Mutations in a minibinder against a Microbispora EFTu/EF1A C-terminal domain-containing protein

The target was the translation elongation factor EFTu/EF1A C-terminal domain-containing protein from Microbispora, possibly a single domain of it.

Target sequence: MVAMTVRAKALITLYPPDKGGLTHELPFRTQSLVICAHTAREGRELDRPFQAAITADDEEPLVPGERLHVVTIATNDDDAADYLRPGLRFRLWCGHDVGNGIVSRRVI

Starting binder sequence: DEEFDFFERQYGRFDRLSREEQKARIEGLRDFLGRIFARSSDSELTSQIRRELEYIRRRSSDPAKVYRKFLLAAGFLLDLLQ

Predicted structure:
Amino acid sequence: MVAMTVRAKALITLYPPDKGGLTHELPFRTQSLVICAHTAREGRELDRPFQAAITADDEEPLVPGERLHVVTIATNDDDAADYLRPGLRFRLWCGHDVGNGIVSRRVI
Amino acid sequence: DEEFDFFERQYGRFDRLSREEQKARIEGLRDFLGRIFARSSDSELTSQIRRELEYIRRRSSDPAKVYRKFLLAAGFLLDLLQ
Repeated sequence: MVAMTVRAKALITLYPPDKGGLTHELPFRTQSLVICAHTAREGRELDRPFQAAITADDEEPLVPGERLHVVTIATNDDDAADYLRPGLRFRLWCGHDVGNGIVSRRVI
Repeated sequence: DEEFDFFERQYGRFDRLSREEQKARIEGLRDFLGRIFARSSDSELTSQIRRELEYIRRRSSDPAKVYRKFLLAAGFLLDLLQ
């Protein structure tokens, strides 16, 4: 078993289909979304995309429609640690923006 | 947090509770969440979470799923308050 190097807890939402979100649910564990780490330091938008495994902690499907999901994010991208700090927000992307989230804590 | 740990342990036996007991546990956890909401300075986030939890409570026919969602929300907020 190969452990992911960076793990974090977060709260995410997926936009409804009529606001550009996915038209289908995702399984409770998915690797189909890119996390675009986003920070607004000094009034400037900073994006850092990375691949991650996202798992709904209650094992329920990830449902579009402004629903909130508590998830665990896991990634092998070592740089992601700087962008997955408590309170930081991020976007979810799969060819276009499909949602957003906020990090509660890093799990090492 | 001993109170959170109590509610977390109750989830492990939730399906064995009577319907009346399940309802009481959800109400207790809801009250606990209310106290957590009062501690948070991020009113937009707490309003968003409160709305989602009320939506789930009204729409779900599965008390165990309601309880778990409330528990996860509480854990998330307690982590942010740290």

All structures and binding outcomes described here were computed, and none was measured in an assay.

(1) E52V was predicted to bind far more weakly than the starting design, which remained the reference. In binder helix 3, Glu52 had lain against target Arg67 and Leu68 and formed a salt bridge with the arginine. Valine is shorter, uncharged and less suited to a helix, any of which may have mattered. The variant had no reliable modelled pose, so its contacts could not be compared.

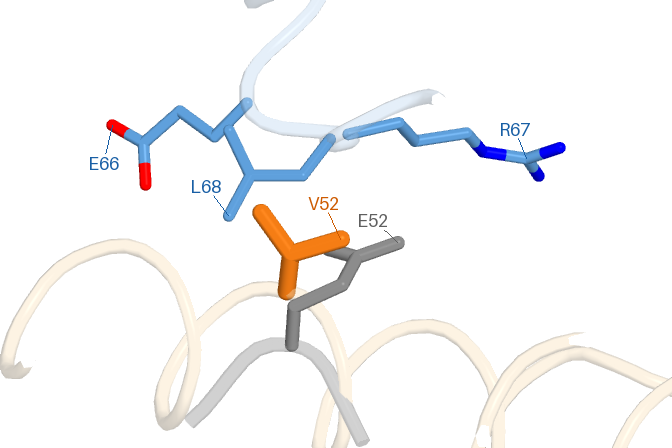
E52V near target Glu66, Arg67 and Leu68, with the old side chain gray, the new one orange and target residues blue. The close-ups each come from a single predicted structure, whose polar contacts are dashed; only those that persist from model to model count as bonds in the text.

(2) Predicted binding was weaker with K69R, in helix 4. Like the lysine, arginine formed a salt bridge with target Asp58 and a hydrogen bond to the backbone of target Leu68. However, binder Phe76 lost contact with target Ile102, suggesting that the bulkier charged group slightly altered how the helix sat.

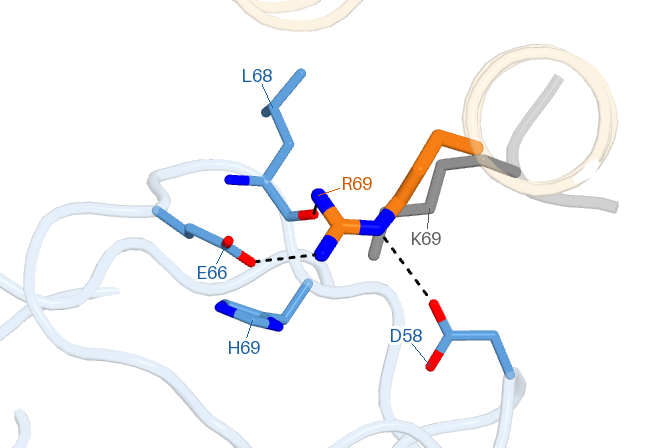
K69R with target Asp58, Glu66, Leu68 and His69.

(3) I36L was predicted to bind more tightly and became the reference. Neither side chain at this helix 2 position made lasting contact with the target. Elsewhere, binder Gln48 gained a hydrogen bond to the backbone of target Arg67, but binder Glu52 lost its salt bridge to that arginine and binder Arg51 brought a like charge close to it. These mixed changes did not explain the gain, which may have arisen from packing within the binder.

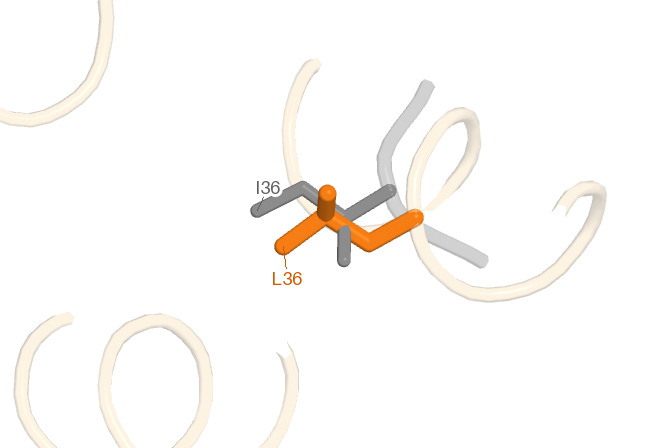
I36L, with no target residue close enough to be drawn.

(4) The loop mutation S60G weakened predicted binding. Neither serine nor glycine engaged the target steadily, yet binder Gln48 lost its hydrogen bond to target Arg67, and binder Ile49 and Asp79 parted from target Leu68 and Ser104, respectively. Glycine may have loosened the loop that joins helices 3 and 4.

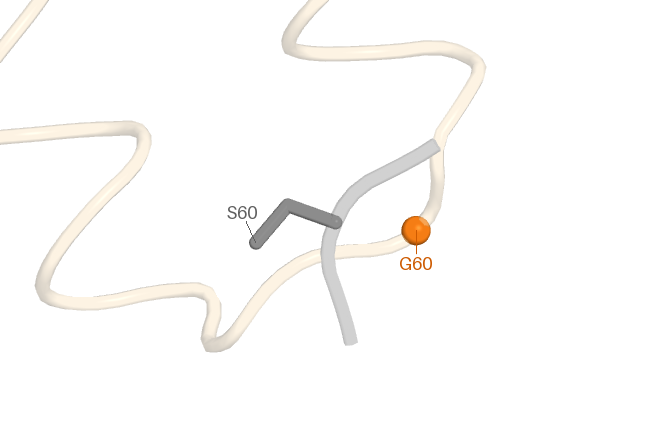
S60G, with the old binder superimposed on the new pose and no target residue within drawing range.

(5) With D42S, the binder was predicted to bind much more weakly. Asp42, in a binder loop, had formed a salt bridge with target Arg89, whereas serine made no persistent contact. Binder Phe76 and Asp79 also lost contact with target Ile102 and Ser104, respectively. The small side chain probably left this loop without a hold on the target.

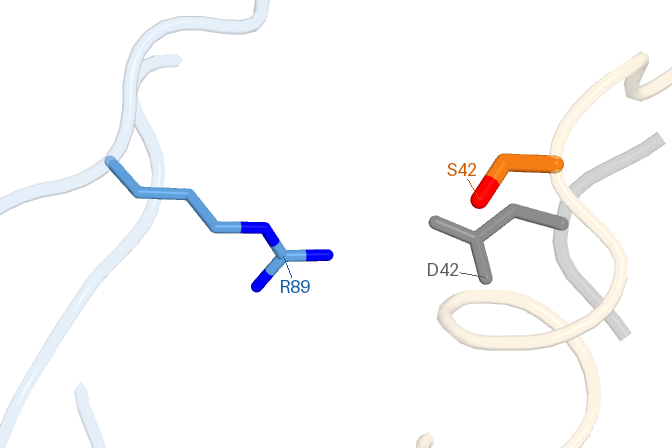
D42S beside target Arg89.

(6) Q48A caused a large drop in predicted binding. Gln48, in helix 3, had rested against target Arg67 and hydrogen-bonded to its backbone and to target Thr13. Alanine, which lacks both the reach and the amide, replaced none of these interactions, and this reference appeared to depend on them.

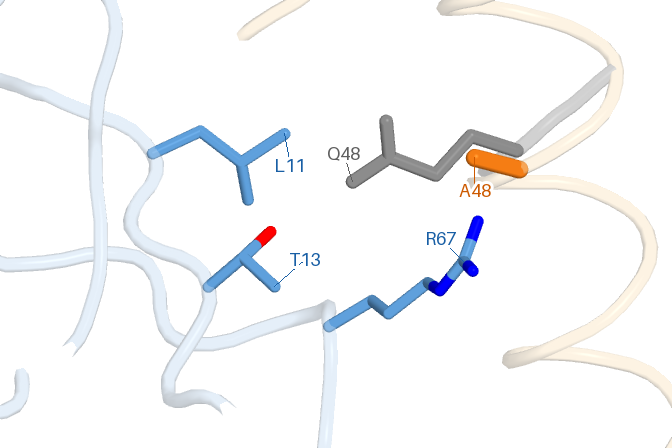
Q48A with target Leu11, Thr13 and Arg67.

(7) The D79W variant was predicted to bind far more weakly. Asp79, in helix 4, had contacted target Ser104 and Arg105 and formed a salt bridge with the latter. With tryptophan, no dependable pose emerged. Removing the charge that complemented the arginine was a plausible cause, although the bulk of the ring could have contributed.

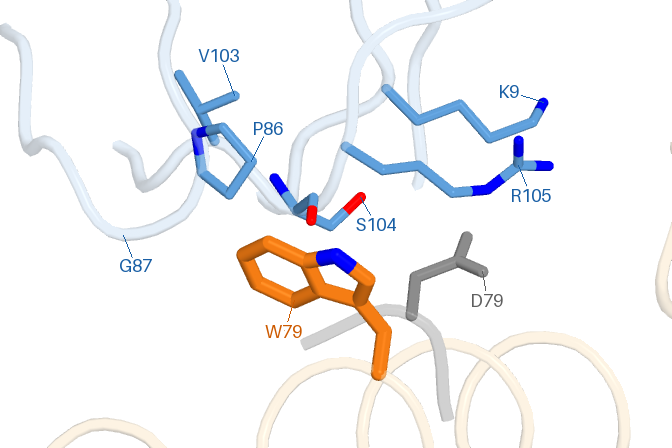
D79W among target Lys9, Pro86, Gly87, Val103, Ser104 and Arg105.

(8) R68K, also in helix 4, was predicted to bind more weakly. Lysine kept the contact with target Asp58 but lacked the arginine's hydrogen bond to the backbone of target Asp57. Binder Gln48 also lost its hydrogen bond to target Arg67, and binder Leu53 left target Leu68. Since the charge was unchanged, arginine's reach and hydrogen-bonding geometry seemed to matter.

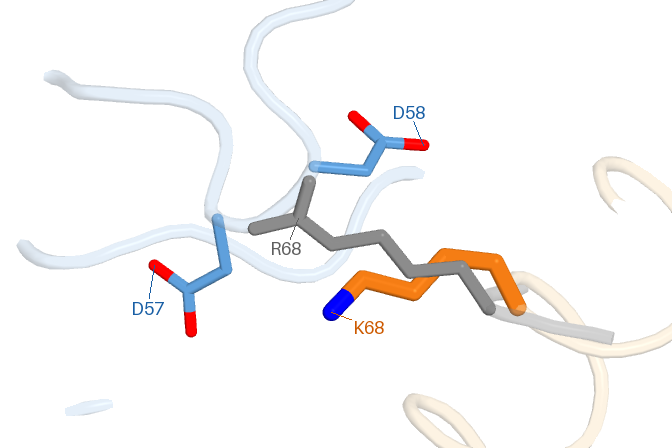
R68K beside target Asp57 and Asp58.

(9) For A73L, predicted binding was far tighter, and the variant became the reference. Ala73, in helix 4, had only grazed target Leu68 and Val70, whereas leucine settled against Val70, probably filling a hydrophobic gap. Contacts along helix 3 also changed. Binder Glu52 regained its salt bridge with target Arg67 and hydrogen-bonded to the backbone of target Leu68, and binder Tyr55 met Arg67. The gain came even though binder Gln48 lost its hydrogen bonds and binder Ile49 left target Leu68.

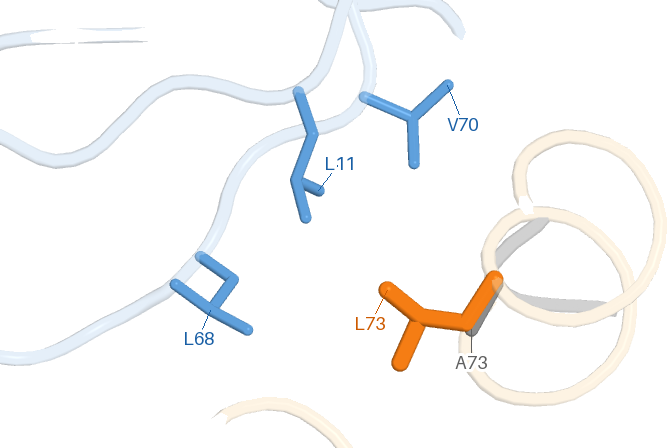
A73L with target Leu11, Leu68 and Val70.

(10) F76V left predicted binding about the same, and the reference was kept. From helix 4, Phe76 had covered target Ala10, Leu11, Ile102 and Ser104. Valine retained Leu11 and Ser104 and added target Val70, while binder Leu80 took up contact with Ile102. This largely nonpolar strand surface apparently did not require an aromatic ring.

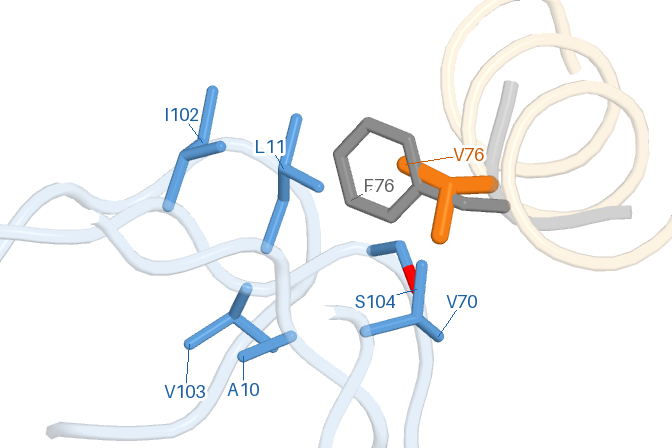
F76V over target Ala10, Leu11, Val70, Ile102, Val103 and Ser104.

(11) Y55W was predicted to bind about as tightly as the reference and was not carried forward. Both rings at this helix 3 position lay against target Arg67, a common pairing for aromatic side chains. The larger one brought no evident benefit, and the contacts of binder Arg68 with the target Asp57 backbone and of binder Asp79 with target Ser104 were lost.

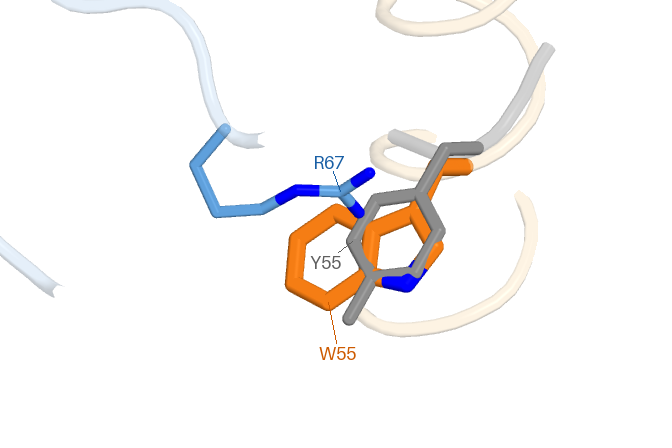
Y55W next to target Arg67.

(12) Much weaker binding was predicted for L45Y. Leu45, in helix 3, had only brushed target Leu11, Arg89 and Ile102. Tyrosine made fuller contact with Arg89 and Ile102, but the salt bridge between binder Asp42 and Arg89 disappeared. The ring may have crowded this site and displaced the neighbouring loop's contact.

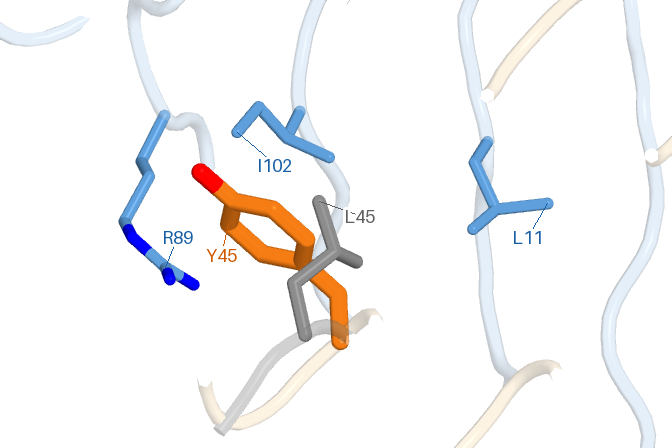
L45Y with target Leu11, Arg89 and Ile102.

(13) L80Q made little difference to predicted binding and was not adopted. Near the end of helix 4, glutamine kept the leucine's contact with target Ser104 and also reached target Arg105, hydrogen-bonding to its backbone. Changes elsewhere may have offset this. Among them, binder Lys69 traded its salt bridge with target Asp58 for a hydrogen bond to the target Leu68 backbone, and binder Ile49 left target Leu11.

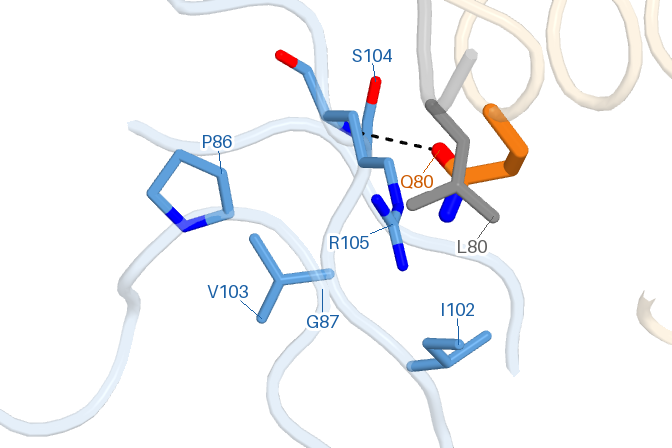
L80Q near target Pro86, Gly87, Ile102, Val103, Ser104 and Arg105.

(14) D79I was predicted to bind far more weakly. Isoleucine still touched target Ser104 and Arg105 but could not form the aspartate's salt bridge, and binder Leu80 lost contact with Ser104. New salt bridges from binder Asp1 and Glu2 to target Lys9 and Arg105, respectively, did not compensate. Together with D79W, this suggested that position 79 needed a negative charge, or at least a small polar side chain.

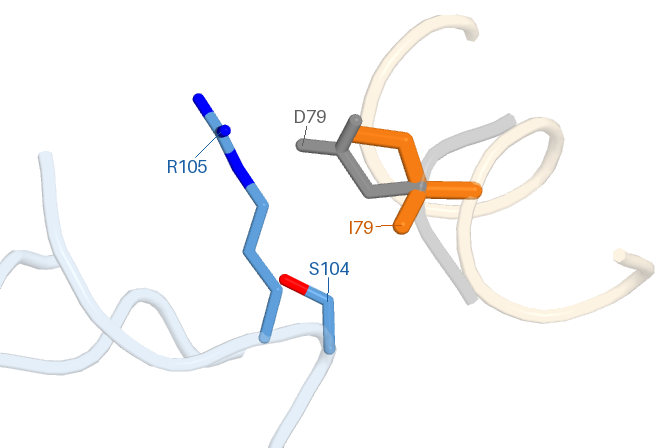
D79I beside target Ser104 and Arg105.

(15) Predicted binding fell sharply with L80P. Leucine had rested on target Ser104, but proline only skimmed target Arg106, and the binder's pose shifted. Binder Lys65 gained contact with target Glu60, while binder Asp79 lost its salt bridge to target Arg105. Because glutamine had been tolerated here, the likely cause was proline's disruption of the helix backbone.

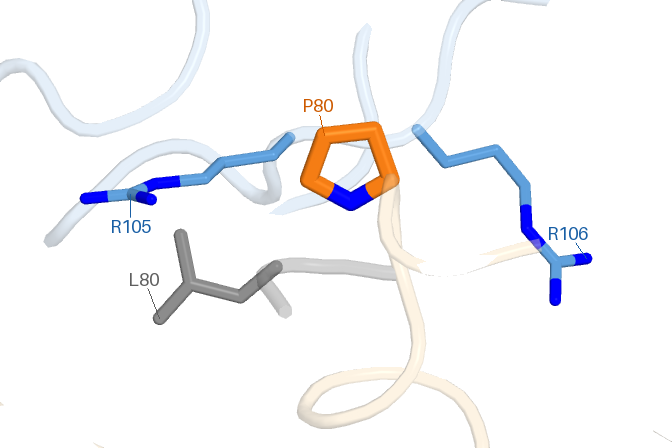
L80P near target Arg105 and Arg106, with the old binder superimposed on the new pose.

(16) With D42W, predicted binding was essentially unchanged, and the reference stood. Tryptophan gave up the aspartate's salt bridge with target Arg89 and instead lay against target Gly87 and Ile102. Nonpolar contact apparently could stand in for the charge pair, whereas serine, tested on an earlier reference, had offered neither.

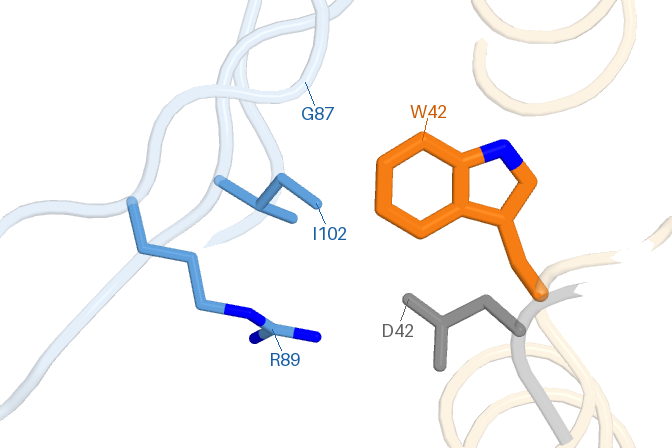
D42W with target Gly87, Arg89 and Ile102.

The best design was I36L/A73L. It was predicted to bind far more tightly than the starting design, and its interface was modelled with confidence.

Final binder sequence: DEEFDFFERQYGRFDRLSREEQKARIEGLRDFLGRLFARSSDSELTSQIRRELEYIRRRSSDPAKVYRKFLLLAGFLLDLLQ

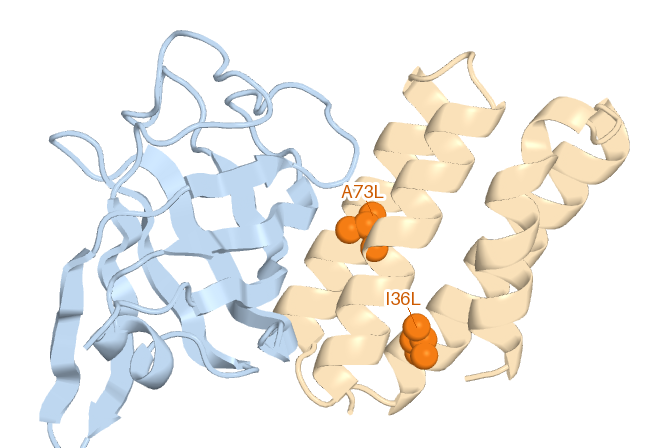
The final complex, with the target pale blue, the binder pale orange and the side chains that differ from the start as orange spheres.

The predictions favored a binder whose helix 4 laid nonpolar side chains across the target's strands, with charged residues on either side. Binder Leu72 and Leu73 covered target Val70, and phenylalanine or valine at binder position 76 covered target Leu11 and Ser104. On one side, binder Arg68 and Lys69 met the target's acidic Asp57 and Asp58 loop, and binder Lys65 paired with target Glu60. On the other, binder Asp79 paired with target Arg105. In helix 3, the predictions favored Glu52 facing target Arg67 and Leu68, with tyrosine or tryptophan at position 55 serving equally. Binder position 42 did best with its own hold on the target, through aspartate or tryptophan. Leucine or glutamine suited position 80, and leucine was preferred to isoleucine at position 36, away from the interface.

The predictions disfavored hydrophobic replacements for binder Glu52 and Asp79, exchanging arginine and lysine at positions 68 and 69, tyrosine at 45, glycine at 60 and proline at 80. Serine at 42 and alanine at 48 were also costly, although the hydrogen bonds of Gln48 were absent from the final interface.